# Side-chain replacements in a minibinder against a bacterial aldo/keto reductase

The target is a bacterial aldo/keto reductase, possibly one domain of it: MKFTTLNNGVQMPILGFGVYQMQDLKECQEAVLGALQTGYRLIDTAAAYENETAVGAAIQQSGIARDELFITTKLWVQDAGYEKARSAFLRALDRLKLDYLDLYLIHQPYSDVHGAWRAMEELYDEGLIKAIGVSNFAPDD

The starting design is a 70-residue minibinder: RRILESQAKFLGLTDKEFEKIYKQYEEALEEEGIEKSDILEVATFIGNGDVFVQINLYSNLVLIVYIDLN

The two are predicted to dock like this:
């Protein structure tokens, strides 16, 4: 698996496996486990995909050390906002069975994205999220 | 182009930084043979002062592009 080295010496995978439209949880878990067994170490999901629990189960089943994995999920528009985003983040961790995220993204630009961003910056400062970003931010949306 | 530009502005990046991001994004697409119709989602993220673009494909492949802003 190819990696890149960050400013602080941390290695990050440059190829990953996404679980968009994998709505059957058993199939999603099997697909993620298969990807991990093939050598993928970056797994991308989202609250909106409704399959984070399957991703978490596959991670546990894999036996791969947590620090070898790069796990991404995304905040959904209904949970955007300063107060709601922290709660949504904690629920995502619970579904994934993780103690932290490598990357947390605002999935869509449709709601209180600035409030959500402030909450995510706080979670980043607390060490609970290693990287934060935004997805699908068109000017007209 | 417009999605990445909006993301860069939201993150507080300069126009010059955006141009570097966009150029490197296009180079990555060409190098990997990725057509825009293959792309499901594009994200920009920041970790430890580094900037990245994540490209999610409809094929379930995810590509991470490290952006060199030097």
């Amino acid at each position: 698996m190819k990696f890149t080295t960050l400013n602080n010496g941390v290695q990050m995978p440059i190829l990953g496996f996404g679980v968009y439209q994998m709505q059957d949880l058993k199939e999603c878990q099997e697909a993620v486990l298969g990807a991990l067994q093939t050598g993928y170490r970056l797994i991308d999901t989202a609250a909106a995909y409704e399959n984070e629990t399957a991703v978490g189960a596959a991670i546990q089943q894999s036996g791969i050390a947590r620090d070898e994995l790069f796990i991404t999920t995304k905040l959904w528009v209904q949970d955007a906002g300063y107060e709601k985003a922290r709660s949504a983040f904690l629920r995502a961790l619970d579904r994934l069975k993780l103690d932290y995220l490598d990357l947390y993204l605002i999935h869509q630009p449709y709601s209180d994205v600035h409030g959500a961003w402030r909450a995510m910056e706080e979670l980043y400062d607390e060490g609970l999220i290693k990287a934060i970003g935004v997805s699908n931010f068109a000017p007209d949306d | 182009r417009r999605i990445l530009e909006s993301q860069a502005k939201f993150l507080g990046l300069t126009d010059k930084e955006f141009e570097k991001i966009y150029k490197q994004y296009e180079e990555a697409l060409e190098e990997e043979g990725i057509e825009k119709s293959d792309i499901l989602e594009v994200a920009t993220f920041i970790g430890n002062g580094d900037v990245f673009v994540q490209i999610n494909l409809y094929s379930n492949l995810v590509l991470i592009v490290y952006i060199d802003l030097n």

The site is built largely from target strands. The binder's first strand pairs with the target backbone from Ile132 to Asn136, and its third pairs with the stretch from Ile14 to Gly18. Its first helix lies against target Val113, Trp117 and Val134. Nearby, target Asp44, Tyr49, Lys74 and His107 form a polar patch.

Every structure and binding outcome here is a computational prediction, not a measurement. Each variant is made from the current lead, initially the starting design, and compared with it.

## L11W

What L11W does, in the prediction, is leave binding about as it was. Leu11, on the binder's first helix, rests against target Trp117. Tryptophan keeps that contact and reaches Gly133, but binder Phe10 loses target His114, so gains and losses may cancel. The replacement is not kept.

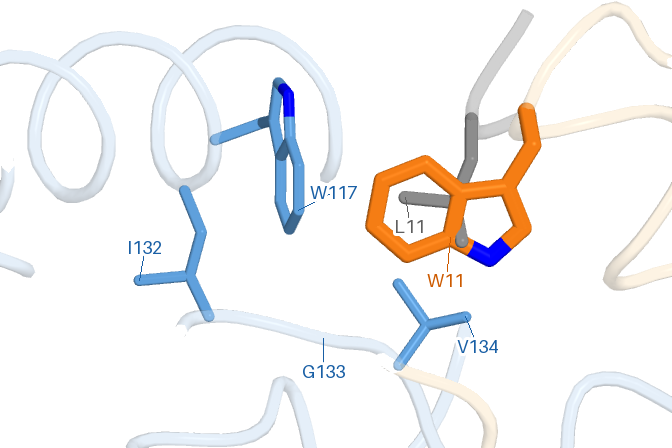
L11W beside target Trp117, Gly133 and Val134, with the old side chain gray, the new one orange and target residues blue. Only one of the repeated predictions is pictured each time, with dashes for its possible hydrogen bonds; a bond that most other predictions lack is treated as absent in the text.

## A43L, F52M, Q54E and Y58W

These replacements leave the design a weaker predicted binder, and are dropped. On the binder's second strand, Gln54 donates a hydrogen bond to target Asp44. Glutamate puts like charges together instead, and binder Asn56 also loses its bond to Asp44. Repulsion is plausible but not isolated: binder Leu43 adds bulk without new partners, Met52 loses target Met12, and loop residue Trp58 leans more on target Tyr20.

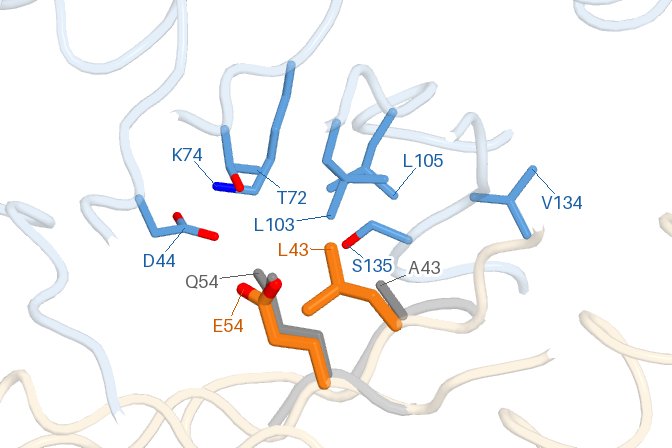
A43L and Q54E near target Asp44, Lys74, Leu105 and Ser135.

## E41Y, F45W, F52M and L63W

When introduced together, these replacements have little predicted effect on binding. Binder Tyr41 trades glutamate's salt bridge with target Lys74 for hydrogen bonds to Lys74 and Asp44. Further along the first strand, Trp45 retains phenylalanine's hydrophobic contacts and adds target Phe70 and Leu105. Binder Met52 loses target Leu6, while Trp63 settles against target Leu15. The larger rings appear to fit without net benefit, and the current lead stands.

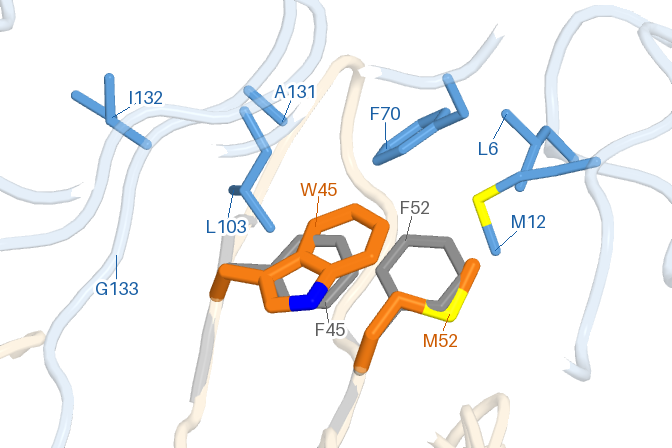
F45W and F52M among target Leu6, Met12, Phe70, Leu103 and Ala131.

## E41D

For E41D, the predicted call is essentially no change in binding. Binder Glu41 forms a salt bridge with target Lys74 and hydrogen bonds with Tyr49 and His107. The shorter aspartate loses these and bonds to target Asn136. The network may be worth little overall, since polar groups must give up water to form it. Glutamate stays.

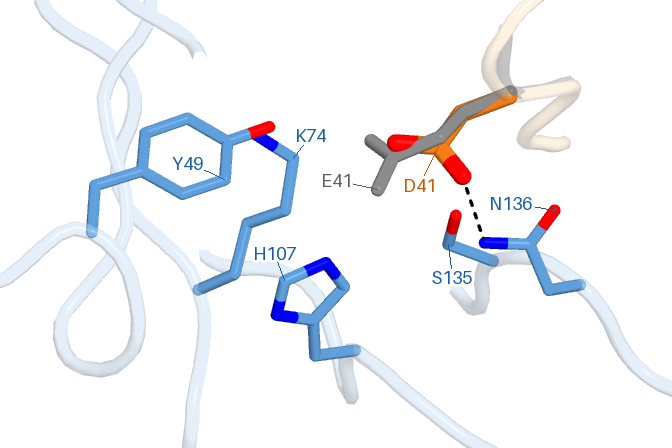
E41D with target Tyr49, Lys74, His107 and Asn136.

## D50N

Computed against the current lead, D50N comes out flat for binding. Asp50, on the binder's second strand, hydrogen-bonds to both the side chain and the backbone of target Asn7. Asparagine keeps only the side-chain bond, which suggests that neither the charge nor the backbone contact matters much. It is not adopted.

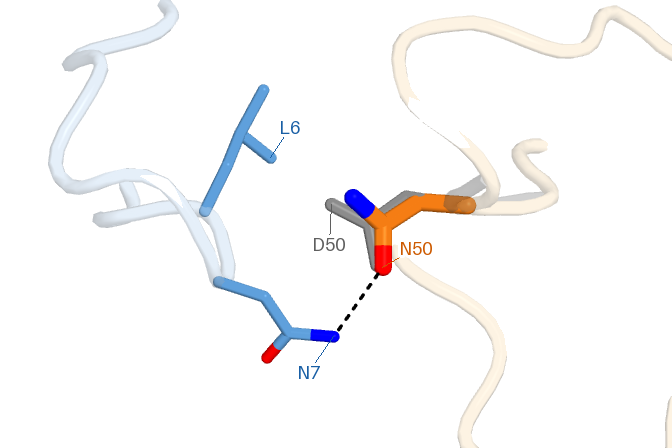
D50N next to target Leu6 and Asn7.

## I3L, F10Y, A43Y and D50N

What this set does is reduce predicted binding, so it is discarded. Binder Phe10 sits among target Val113, His114, Trp117, Val134 and Phe137, whereas tyrosine finds no stable contact. Binder Tyr43 bonds to target Tyr49 and Lys74, while binder Glu41 loses its salt bridge. Binder Leu3 loses target Ala138, and Asn50 stops hydrogen-bonding to target Asn7. Losing the ring's packing at position 10 is a likely cost, though the blame cannot be assigned.

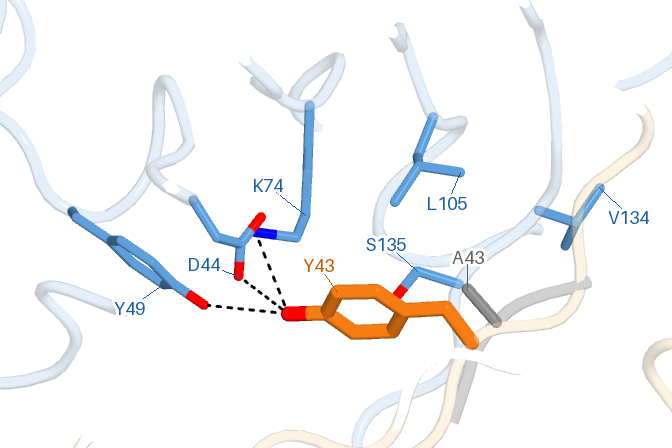
A43Y near target Tyr49, Lys74, Leu105 and Ser135.

## Q7H

Q7H leaves the design a roughly equal binder in the prediction. Gln7, on the binder's first helix, touches target Val134 and Phe137. Histidine keeps Val134, exchanges Phe137 for Ser135 and hydrogen-bonds to Asn136. Elsewhere, binder Asn48 loses its backbone bond to target Tyr124. The rearrangement brings no clear advantage and is not kept.

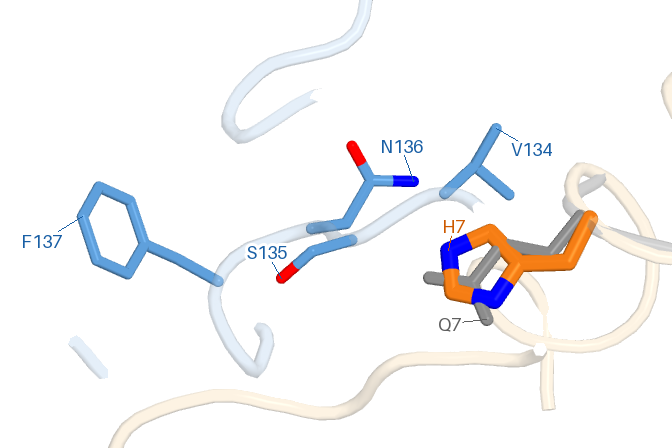
Q7H beside target Val134, Ser135, Asn136 and Phe137.

## E41S

When introduced into this binder, E41S has almost no predicted effect on binding. Serine gives up glutamate's bonds to target Tyr49, Lys74 and His107 and only grazes Ser135 and Asn136. Together with the aspartate and tyrosine results, this suggests that a well-connected side chain can be dispensable. The current lead is unchanged.

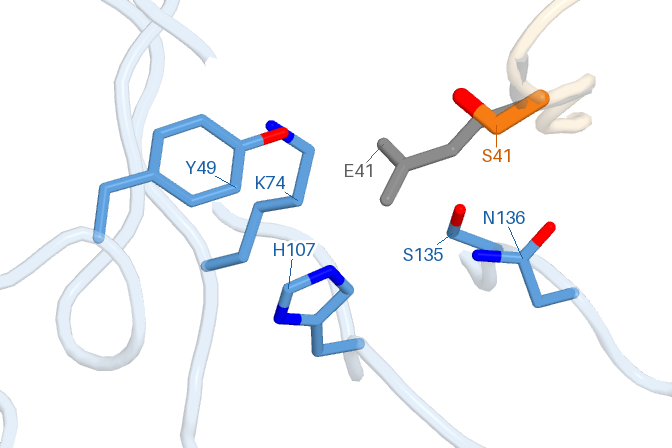
E41S with target Tyr49, Lys74, His107, Ser135 and Asn136.

## L61E

For L61E, the predicted call is enhanced binding. Leu61, on the binder's third strand, lies against target Tyr40. Glutamate hydrogen-bonds to that tyrosine, whose hydroxyl is a good donor for a carboxylate, and this probably helps. Binder Phe10 also gains target Ile106, and the backbone of binder Val42 bonds to target Ser135. This variant becomes the current lead.

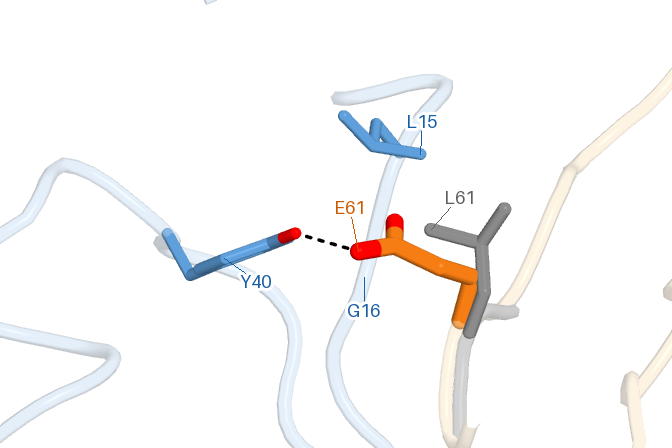
L61E near target Leu15, Gly16 and Tyr40.

## A43L

Computed against the new lead, A43L comes out strongly negative for binding. Ala43, on the binder's first strand, faces target Leu105 and Ser135, and leucine touches the same residues. However, neighbouring Val42 loses its backbone bonds to target Ser135 and Asn136, and binder Glu41 approaches the like charge of target Asp44. The extra bulk probably prises the paired strands apart. Alanine stays.

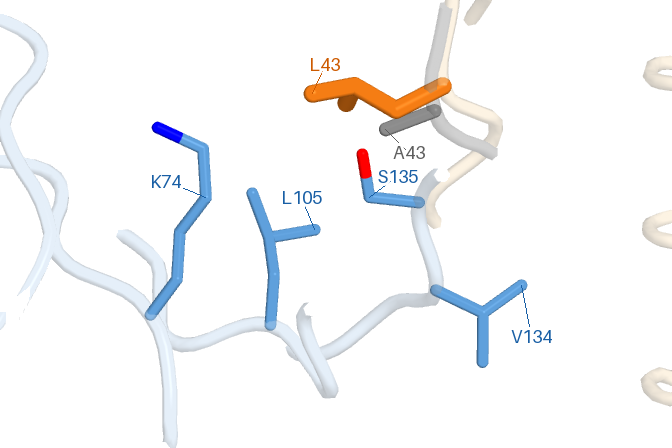
A43L beside target Lys74, Leu105, Val134 and Ser135.

## I3V, F10Y, T44A and N48D

What these replacements do is lower predicted binding, and none is carried forward. This time binder Tyr10 stays in contact, bonding to the backbone of target Val113 and touching Phe137, but it loses Ile106 and His114. Binder Val3 still touches target Asn136, while Ala44 and Asp48 keep their backbone bonds to target Val134 and Tyr124. Suspicion falls on the tyrosine, although alanine is also a poorer strand former than threonine.

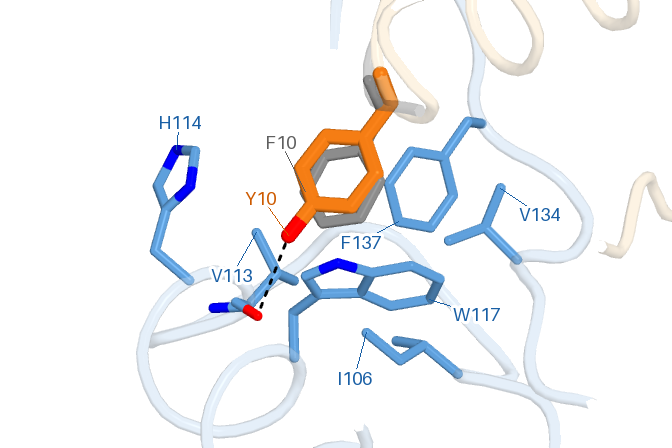
F10Y among target Ile106, Val113, His114, Trp117, Val134 and Phe137.

## F10W, L40F, T44W and N48I

This combination leaves the design a weaker predicted binder and is set aside. Binder Trp10 hydrogen-bonds to target His114 but loses Ile106 and Val134, perhaps because the larger ring cannot sit as deeply. Binder Phe40 gains target Phe137 and a backbone bond to Ala138, and Trp44 preserves strand pairing. Binder Ile48 exchanges its backbone bond to target Tyr124 for one to Asn7. Again position 10 is suspect, without being tested alone.

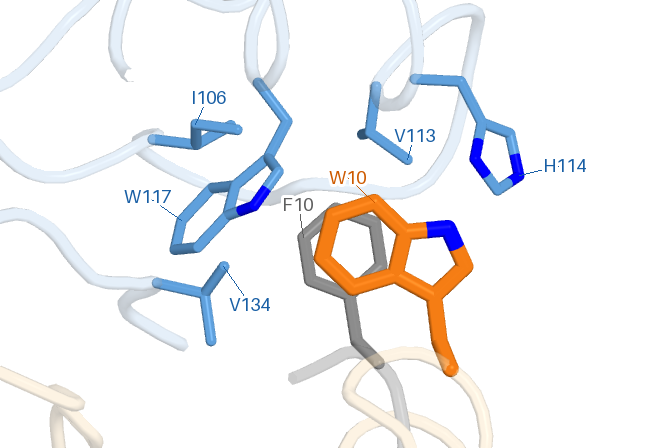
F10W among target Ile106, Val113, His114, Trp117 and Val134.

## I3T, Q7L, I21L and N48D

When introduced together, these replacements greatly improve predicted binding. Binder Leu7 keeps glutamine's contact with target Val134 and adds Ser135, and a nonpolar side chain should be easier to bury there. Binder Thr3 only skims target Asn136, where isoleucine made firmer contact. Leu21, on the binder's second helix, has no persistent target contact, and loop residue Asp48 keeps the backbone bond to target Tyr124. Binder Leu40 also gains target Phe137.

These modest shifts do not account for so large a gain, and no replacement can be credited alone. All four pass into the current lead.

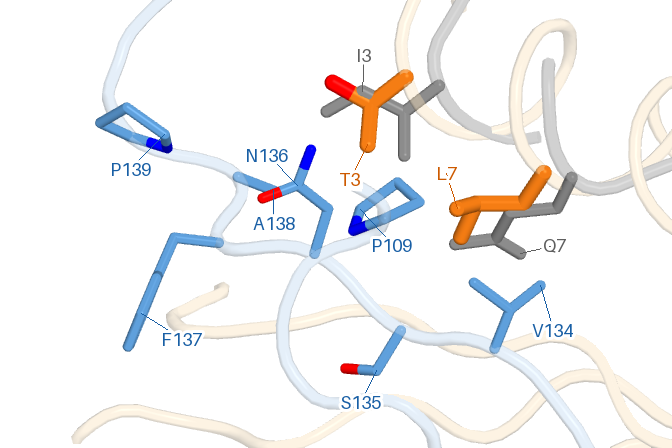
Q7L and I3T near target Val134, Ser135, Asn136 and Phe137.

## I39V, F45L, Q54F and L63Y

For this set, the predicted call is sharply reduced binding. Binder Leu45 keeps target Leu103 but loses Ala131. Binder Phe54 gains hydrophobic contacts with target Leu103 and Leu105, yet replaces the hydrogen bond to Asp44 with a ring against that charged residue. Both changes could be costly. Binder Val39, like isoleucine, hardly meets target Ala138, and Tyr63 gains target Leu15. The variant is dropped.

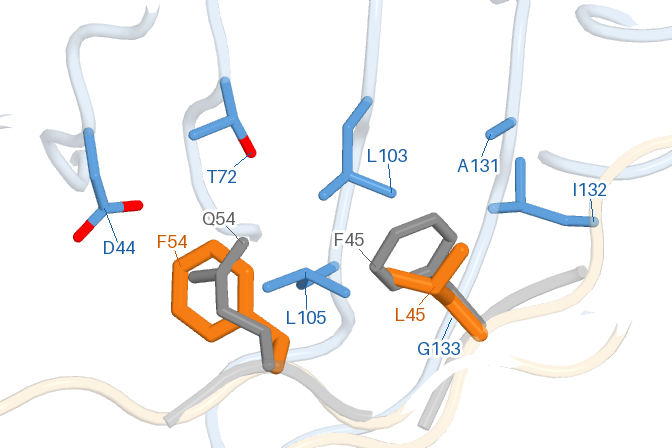
F45L and Q54F near target Asp44, Thr72, Leu103, Leu105 and Ala131.

## L40M

Computed against the current lead, L40M is about neutral for binding. Methionine, on the binder's first strand, reproduces leucine's contacts with target Tyr20 and Phe137 and its backbone bond to Ala138. Binder Val42 loses its bond to target Ser135, at little apparent cost. Either hydrophobic side chain seems to serve, and leucine stays.

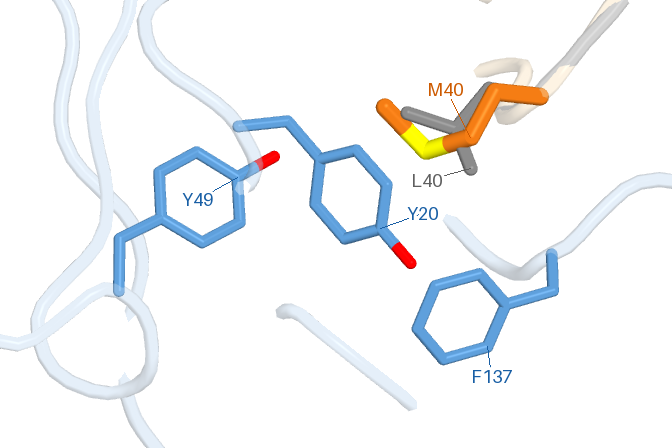
L40M with target Tyr20, Tyr49 and Phe137.

## I64N

What I64N does is weaken predicted binding. Ile64, on the binder's third strand, rests against target Leu42. Asparagine preserves the backbone pairing with target Ile14, touches Met12 and bonds to the backbone of Pro13, but loses Leu42. The new hydrogen bond apparently does not repay putting an amide in hydrophobic surroundings. Isoleucine is retained.

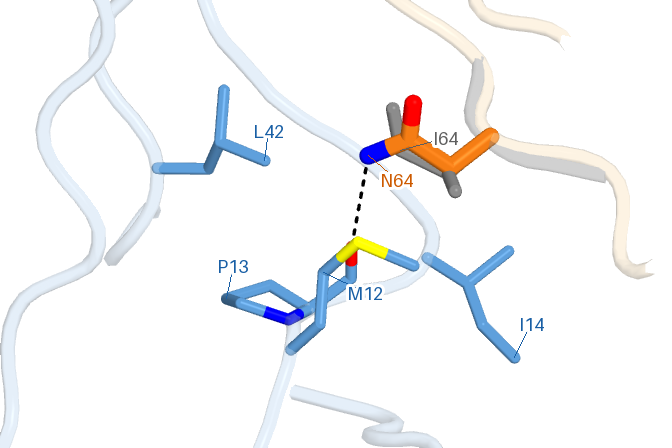
I64N among target Met12, Pro13, Ile14 and Leu42.

## L7F, L40V, F45E and N60V

These replacements leave the design a much weaker predicted binder, and are not kept. Binder Glu45 places a carboxylate against target Leu103 and Leu105, where it has no compensating charge, a likely contributor. Binder Val40 loses target Phe137 and the backbone bond to Ala138. Binder Val60 keeps strand pairing with target Gly18 but lacks asparagine's side-chain bond to it. Binder Phe7 adds target Pro109 and Asn136, but its own effect cannot be separated.

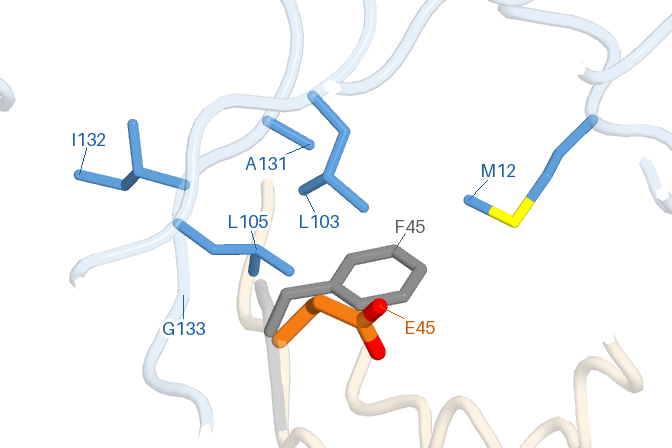
F45E among target Met12, Leu103, Leu105 and Ala131.

## The final design

The best design overall carries L61E together with I3T, Q7L, I21L and N48D. It is predicted to bind far better than the starting design, and its interface is modelled with confidence.

Its sequence is: RRTLESLAKFLGLTDKEFEKLYKQYEEALEEEGIEKSDILEVATFIGDGDVFVQINLYSNEVLIVYIDLN

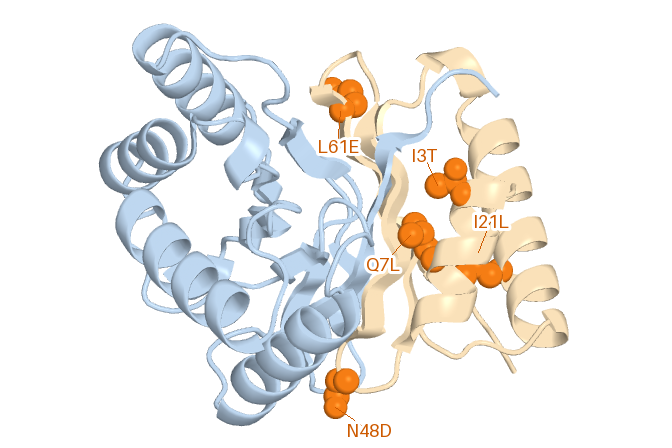
The final complex, with the target pale blue, the binder pale orange and the side chains that differ from the start as orange spheres.

## What this target wants from a binder

The predictions favor a binder that pairs with the target's backbone on both sides: binder residues 40 to 46 along target Ile132 to Ala138, and residues 60 to 64 along target Ile14 to Gly18. Single replacements give the firmest guidance. They favor small alanine at binder position 43, hydrophobic isoleucine at 64 against target Leu42, and glutamate at 61 to accept a hydrogen bond from target Tyr40.

Evidence from combined replacements is less certain. It favors phenylalanine at binder position 10 beside target Trp117, an aromatic ring at 45 against target Leu103 and Ala131, and glutamine at 54 as a donor to target Asp44. Leucine at 7, against target Val134, belongs to the most successful combination. Binder positions 11, 40, 41 and 50 tolerate the single replacements tried, without gain.

The predictions argue against bulk at 43 and a polar side chain at 64. More tentatively, they disfavor larger rings at 10, leucine or an acid at 45, and an acid or a ring at 54. An added contact is worth little in these models if it comes at the expense of strand pairing or hydrophobic packing.